# Reading a minibinder's interface with RinA

The target is the integrase regulator RinA from Carnobacteriaceae, possibly one domain of it: MDKFTKQFIEKQLMDYPKMDEYIMHRRLELKYPIGQEDENIGGSSSGNISNPTERTVMTIHSDKRLTQLEKTKDAIEKVLDTLDTNAYALVELRYWTKPQTRTWVGVAKEIGYSERQCYNVRDLIIENIGKELGMA

The starting design is a 74-residue minibinder: DELEEAREEVIEAFREYVEENPVDDEDSIDEMVDIFQEIMEKYGFGDILSEEFKILFNAAMDLFEELEAEKEAQ

Predicted complex (target, then binder):
């Protein structure tokens, strides 16, 4: 896999924790199209009662931006679901831990992997995400 | 059409970027990926799984490799 594609996929993986937030936020915008904040009507509409109308459900279902976010999230999740505990911890420590990402030396030390093992696991994760996205 | 316009904009942006910046360091690659994504969003081709995105992404990736090779030859 080339450098450009690896970097693109790593950026998607780094952004994955925000994808749930973006999806939730976009669904609220579509459900309450006046751009109202969640506190105005979000609580009353999101409870144990379905959305206010079937048309709101159809709008959410057909939204292109929401579809893009969900497809990317689903591809990443398919790969994450295949990871053992150590591989999942690698992703958490490298990509999802605070603005200061750990060095690969630090990740290896915390998991109990060699640096080579970390690079091999990372490369496999990135390659598998690329396959799910049709990039490999 | 819009697909050809997007392709031309990616080509122009990448060539202009490489004239003033290195290509082989991680920060430069990251910035070129950001440029590509910004153009895709501008034209509405941001769906990673769409055929339009795949066509443009492969073109961008091929162009990046070509520009990297040209820069190393200098």
């Amino acid at each position: 896999m080339d450098k450009f594609t690896k970097q693109f996929i790593e950026k998607q993986l780094m952004d994955y924790p925000k994808m749930d937030e973006y999806i939730m936020h976009r669904r609220l915008e579509l459900k309450y199209p006046i751009g109202q904040e969640d506190e105005n009507i979000g609580g009353s509409s999101s409870g144990n009662i379905s959305n206010p109308t079937e048309r709101t459900v159809m709008t959410i279902h057909s939204d292109k931006r929401l579809t893009q976010l969900e497809k990317t999230k689903d591809a990443i999740e398919k790969v994450l679901d295949t990871l053992d505990t150590n591989a999942y911890a690698l992703v958490e420590l490298r990509y999802w831990t605070k603005p200061q990402t750990r060095t690969w030396v630090g990740v290896a030390k915390e998991i109990g992997y060699s640096e080579r093992q970390c690079y091999n696991v990372r490369d496999l994760i990135i390659e598998n995400i690329g396959k799910e996205l049709g990039m490999a | 059409d819009e697909l050809e316009e997007a392709r031309e904009e990616v080509i122009e942006a990448f060539r202009e970027y490489v004239e003033e910046n290195p290509v082989d360091d991680e920060d430069s690659i990251d910035e070129m990926v950001d440029i590509f994504q910004e153009i895709m969003e501008k034209y509405g081709f941001g769906d990673i799984l769409s055929e339009e995105f795949k066509i443009l992404f492969n073109a961008a990736m091929d162009l990046f490799e070509e520009l990297e090779a040209e820069k190393e030859a200098q």

The site includes the target's N-terminal helix, with F4, Q7, F8 and K11, a second helical stretch around K71, and the C-terminal residues L133 to M135. The binder meets it mainly with helix 2, helix 3 and the loop between them. Edited residues always belong to the binder.

All structures and binding effects here are computed predictions, not laboratory measurements.

## Round 1: M32→Y and F53→M

M32 in helix 2 grazes target F4, while F53 in helix 3 rests against target F8. Is the variant with M32→Y and F53→M predicted to bind more strongly than the starting design?

Result: No, it is predicted to bind far more weakly, and no reliable pose emerges. Either edit could be responsible. The starting design remains the current lead.

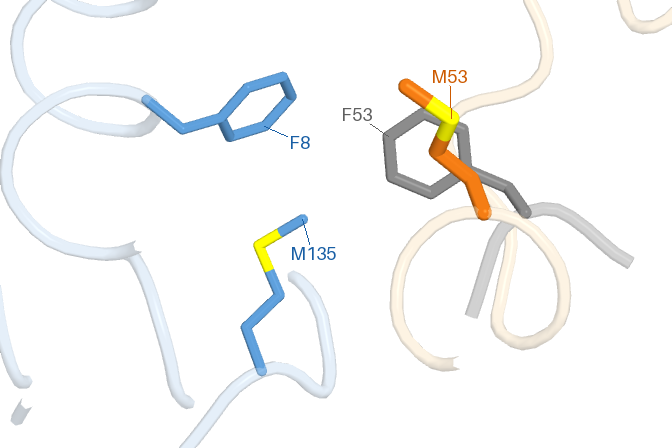
F53→M overlaid on the earlier pose near target F8 and M135, with the old side chain gray, the new one orange and target residues blue. Throughout, dashed lines are the polar contacts of just the one model drawn; the description keeps to bonds found in a majority of the models.

## Round 2: F14→S

F14 reaches from helix 1 to target F4. Suppose someone swaps in F14→S. Would that be an upgrade for binding?

Result: No, the prediction is more of a wash, and the edit is dropped. The small serine makes no lasting target contact, so this ring seems dispensable, perhaps because other binder residues also surround target F4.

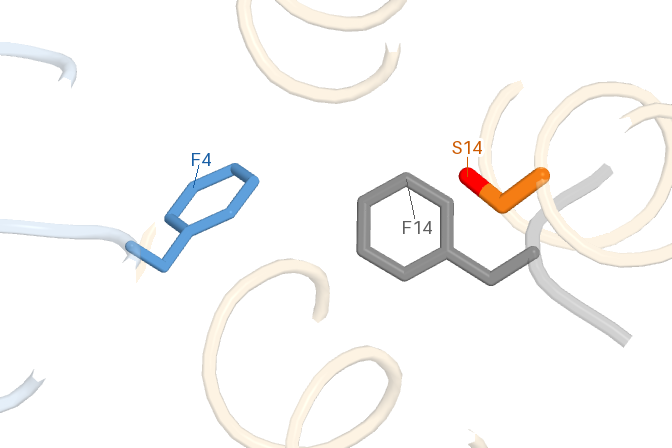
F14→S beside target F4.

## Round 3: F53→M

F53 lays its ring against target F8. What is the predicted effect of F53→M alone on binding?

Result: Strongly negative, so F53 stays. Again the binder cannot be placed with confidence, and this edit suffices to explain round 1. Flexible methionine is hydrophobic too, but probably cannot replace a flat, rigid ring here.

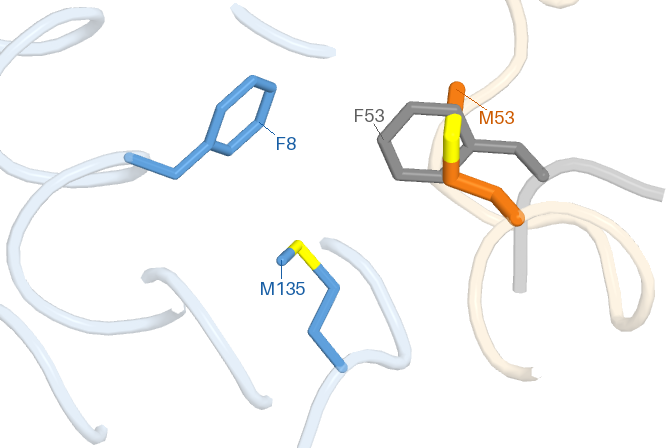
F53→M near target F8 and M135.

## Round 4: E26→K

E26 in helix 2 only brushes target Q7. Does the charge reversal E26→K weaken or strengthen the modelled association?

Result: It does neither and is not kept. Lysine merely skims target Q7 and E10, apparently too peripheral to profit from the latter's negative charge.

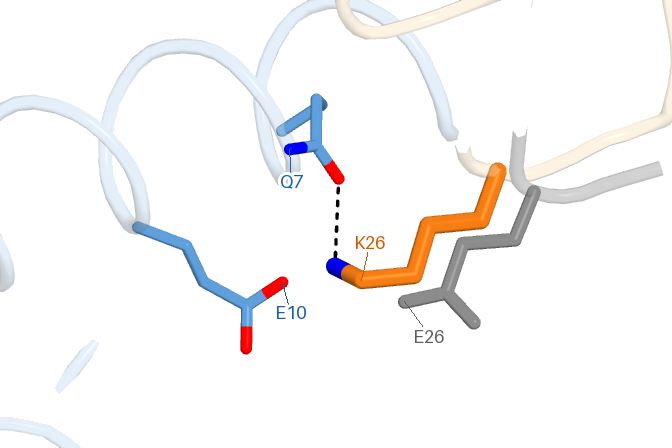
E26→K with target Q7 and E10.

## Round 5: E41→I

E41 in helix 2 has no consistent contact with the target. Is the E41→I variant predicted to bind more strongly?

Result: Yes, it is predicted to bind far more strongly and becomes the current lead. Isoleucine packs against target R65, plausibly along the hydrocarbon stem of that side chain. Binder Q37 gains a hydrogen bond to target Q12, the backbone of binder G44 gains one to target Q68, and binder D34 settles against target K11. Together these suggest that helix 2 sits more snugly.

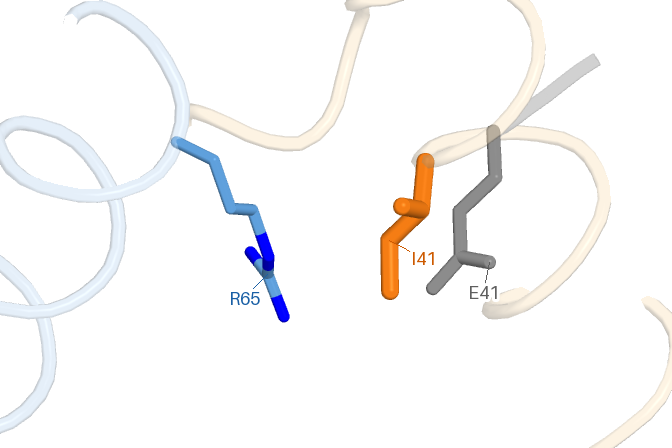
E41→I beside target R65.

## Round 6: E26→K and E65→I

E26 lightly touches target Q7, and E65 in helix 3 lies near the similarly charged target D2. Would swapping in E26→K and E65→I be an upgrade?

Result: No, it is a predicted downgrade, and both are dropped. K26 only grazes target Q7, as I65 does target D2, while the binder's loop loses contacts with target Q68 and Q12. Round 4 casts suspicion on E65→I, though the local contacts do not explain why removing a repulsion would hurt.

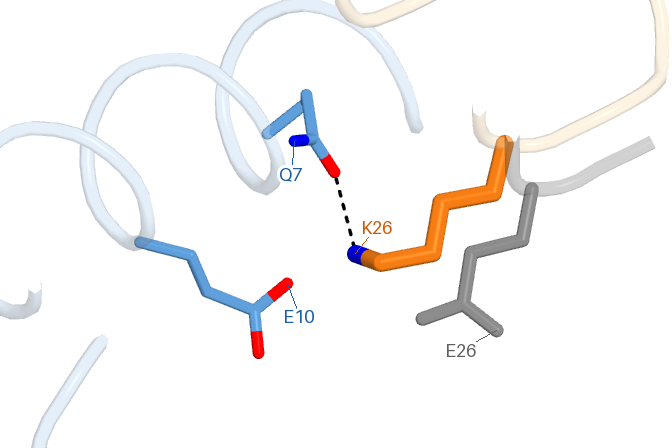
E26→K near target Q7 and E10.

## Round 7: M61→K

M61 in helix 3 lies against target D2 and F4. What is the predicted effect of M61→K on binding?

Result: Neutral, so the current lead stands. Lysine touches the same target residues, probably because its long carbon chain can stand in for methionine's.

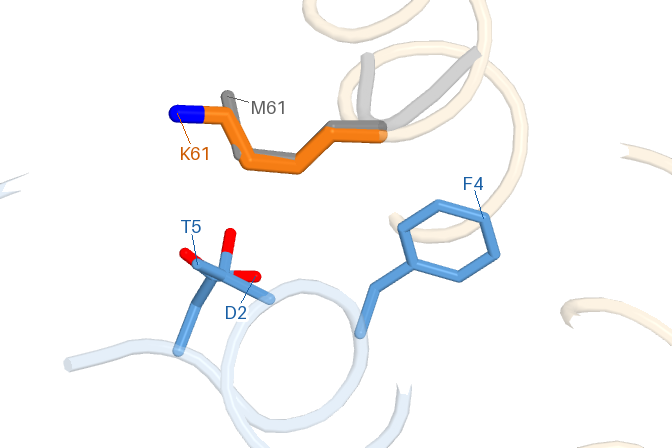
M61→K with target D2, F4 and T5.

## Round 8: I41→Y

I41 in helix 2 leans on target R65. Does I41→Y weaken or strengthen the association?

Result: It greatly weakens the modelled association, so I41 stays. Tyrosine still meets target R65 and adds packing and a hydrogen bond to target Q68. However, binder G44 and D47 lose their contacts with that glutamine, suggesting that the larger ring displaces the loop.

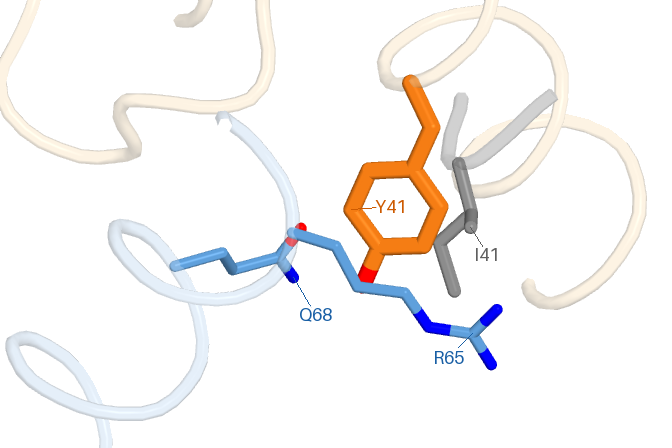
I41→Y beside target R65 and Q68.

## Round 9: I29→V and G44→H

I29 in helix 2 contacts target K3 and Q7, and the backbone of loop residue G44 hydrogen-bonds to target K64 and Q68. Is the variant with I29→V and G44→H predicted to bind more strongly?

Result: No, much weaker binding is predicted, and neither edit is kept. V29 reaches only target Q7, and H44 has no stable target contact. Binder D34, Q37 and I41 also lose their round 5 gains. The loop may need glycine's backbone freedom, but the two edits are not separated.

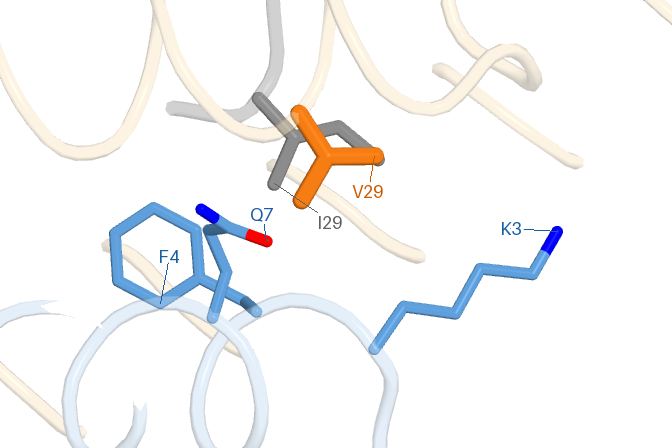
I29→V with target K3, F4 and Q7.

## Round 10: G46→P

G46 in the loop just skims target R65 and Q68. Suppose G46→P goes in. Would that be an upgrade?

Result: No, it is a large predicted downgrade, so G46 stays. Proline presses against target K64, R65 and Q68, but hydrogen bonds from binder Q37 to target Q12 and from binder G44 to target Q68 disappear. Its rigid ring probably reshapes the loop at a cost that the added packing cannot repay.

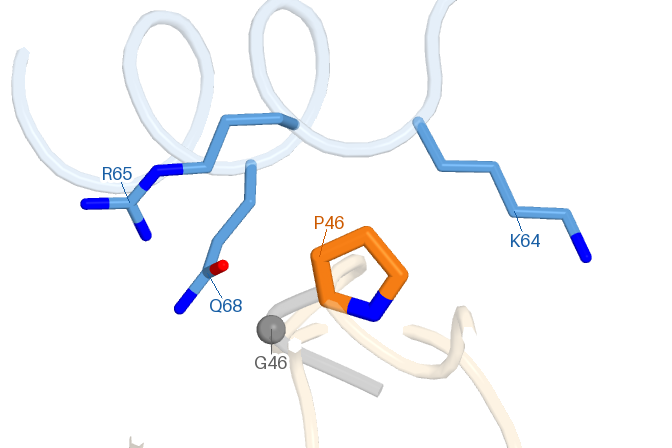
G46→P near target K64, R65 and Q68.

## Round 11: I29→L and E65→W

I29 rests on target K3 and Q7, while E65 sits near the acidic target D2. What is the predicted effect of I29→L with E65→W?

Result: Strongly negative, and both are dropped. L29 adds contact with target F4, and W65 hydrogen-bonds to target D2 while covering it and target K3. Yet binder D30 loses packing against target Q7, and the loop loses contacts with target Q68. Extra bulk at one end may shift the whole binder.

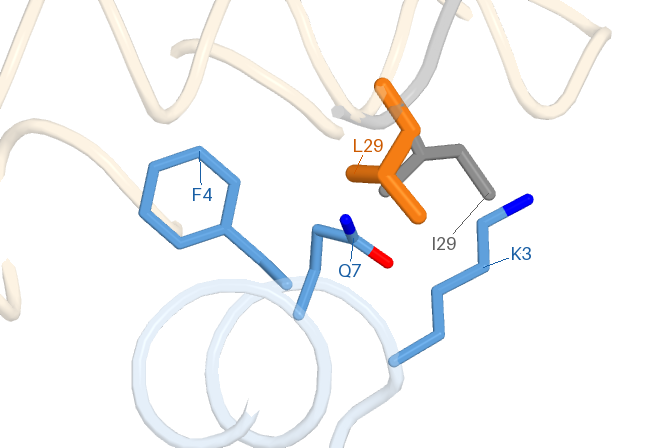
I29→L with target K3, F4 and Q7.

## Round 12: G44→Q

G44 in the loop holds target K64 and Q68 through backbone hydrogen bonds. Does G44→Q weaken or strengthen the association?

Result: It sharply weakens the computed association, so G44 stays. Glutamine only brushes target R26, D63 and K64, and binder D47 shifts its packing from target Q68 and K71 to target T67. This single edit suggests that the loop needs the small size or unusual backbone angles of glycine.

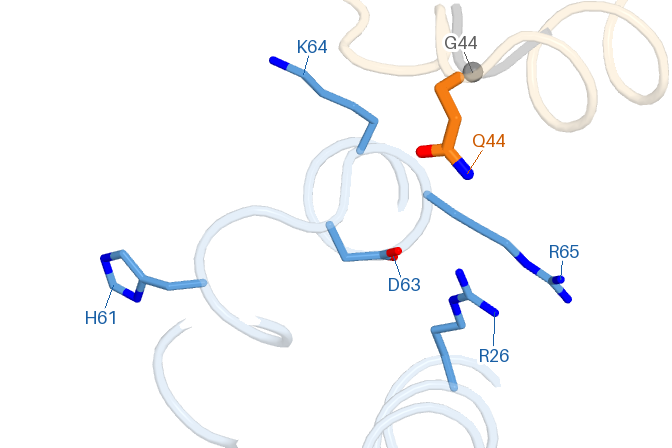
G44→Q among target R26, H61, D63, K64 and R65.

## Round 13: F14→H and D47→L

F14 touches target F4. D47 in the loop lies against target Q68 and K71, forming a salt bridge with the latter. Is the variant with F14→H and D47→L predicted to bind more strongly?

Result: No, it is predicted to bind far more weakly and is set aside. H14 still touches target F4, but L47 moves to target T67, and hydrogen bonds to target Q12 and Q68 vanish. Since position 14 tolerates serine, losing the aspartate and its salt bridge is the likelier cause, though unproven.

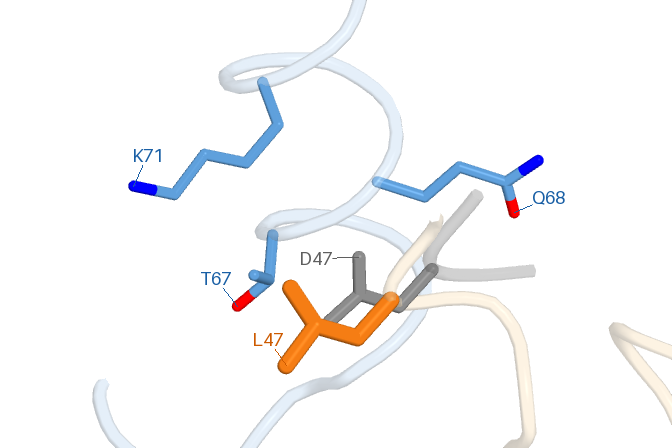
D47→L near target T67, Q68 and K71.

## Round 14: D30→Q and M61→K

D30 in helix 2 packs against and hydrogen-bonds to target Q7, and forms a salt bridge with target K11. M61 contacts target D2 and F4. Would D30→Q with M61→K be an upgrade?

Result: Yes, it is a predicted upgrade, and both edits join the current lead. Q30 keeps the contacts with target Q7 but gives up the salt bridge, while K61 retains methionine's partners. Binder I29 now reaches target F4, and binder Q37 reaches target K11.

M61→K alone is neutral, which points to D30→Q or the combination. The lost charge may be affordable because binder D34 still pairs with target K11.

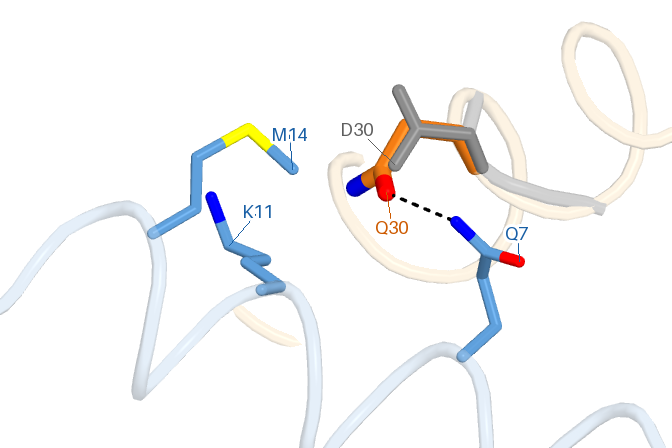
D30→Q with target Q7, K11 and M14.

## Round 15: I29→L and L49→G

I29 now touches target K3, F4 and Q7, and L49 in the loop nestles against target K71 and L133. What is the predicted effect of I29→L with L49→G?

Result: Negative, so neither is kept. L29 keeps the same partners, but G49 loses hold of the target, and binder I48 slips off target Q12 and T72. Lost hydrophobic packing in the loop is a plausible cause, although I29→L may contribute.

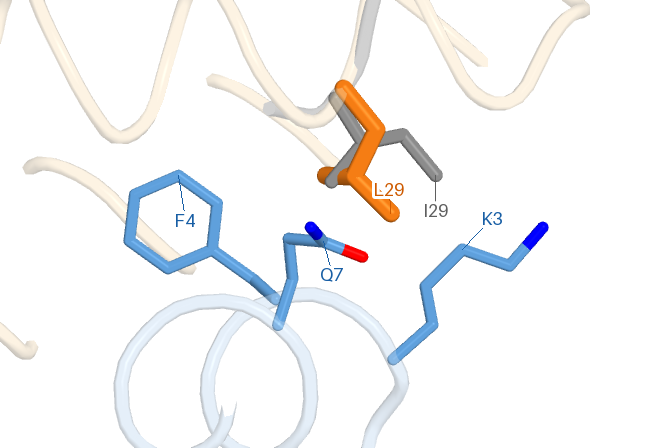
I29→L beside target K3, F4 and Q7.

## Round 16: G44→S and K61→Y

The backbone of G44 hydrogen-bonds to target K64, while K61 lies against target D2 and F4. Do G44→S and K61→Y together weaken or strengthen the association?

Result: They greatly weaken the predicted association and are dropped. With no trustworthy pose, there are no new contacts to interpret. The outcome fits a need for glycine at position 44, but the tyrosine may share the blame.

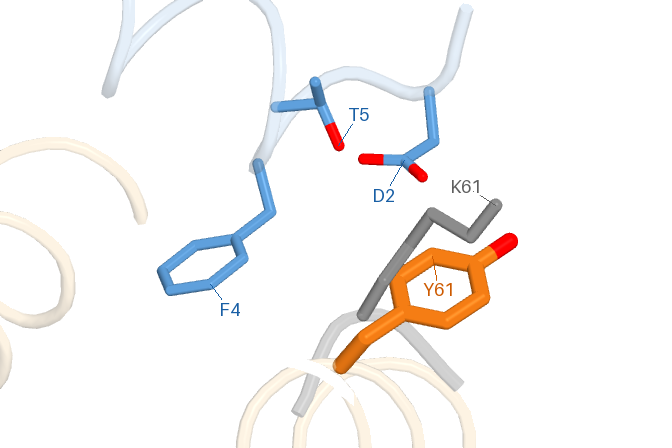
K61→Y near target D2, F4 and T5.

## Round 17: M32→A

M32 in helix 2 makes only glancing contact with target F4. Is the M32→A variant predicted to bind more strongly?

Result: No, it is predicted to bind more weakly, so M32 stays. Alanine makes no persistent target contact. Binder I29 loses target F4, although binder F36 gains it and binder K61 forms a salt bridge with target D2. These mixed changes explain little, and methionine may instead support the binder's own packing.

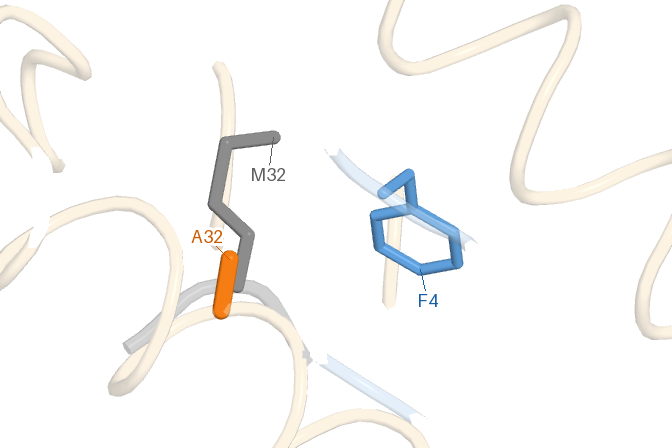
M32→A beside target F4.

## What RinA wants from a binder

The best design comes from round 14, carries D30→Q, E41→I and M61→K, and is predicted to bind far better than the start: DELEEAREEVIEAFREYVEENPVDDEDSIQEMVDIFQEIMIKYGFGDILSEEFKILFNAAKDLFEELEAEKEAQ

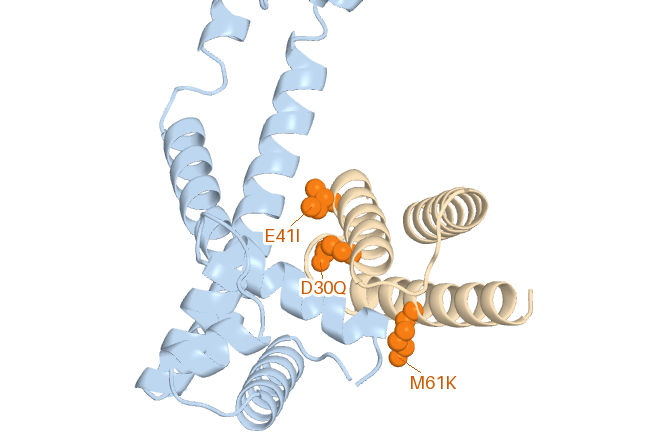
The final complex, with the target pale blue, the binder pale orange and side chains that differ from the start as orange spheres.

The predictions favor a hydrophobic center, with binder V33, F53, F57 and F64 covering target F4 and F8, and a phenylalanine ring rather than methionine at position 53. Binder I48 and L49 extend this surface to target L133. At binder position 41, branched isoleucine against target R65 fares far better than glutamate or tyrosine.

Around that center, the favored design pairs binder Q30 and Q37 with target Q7 and Q12, and the acidic binder D34 and D47 with target K11 and K71. Binder positions 14, 26 and 61 tolerate the single edits tried.

The predictions argue against replacing binder G44, putting proline at position 46 or trimming M32 to alanine and, less directly, against removing D47 or L49. They also disfavor bulky side chains that gain local contacts while costing hydrogen bonds elsewhere in the interface.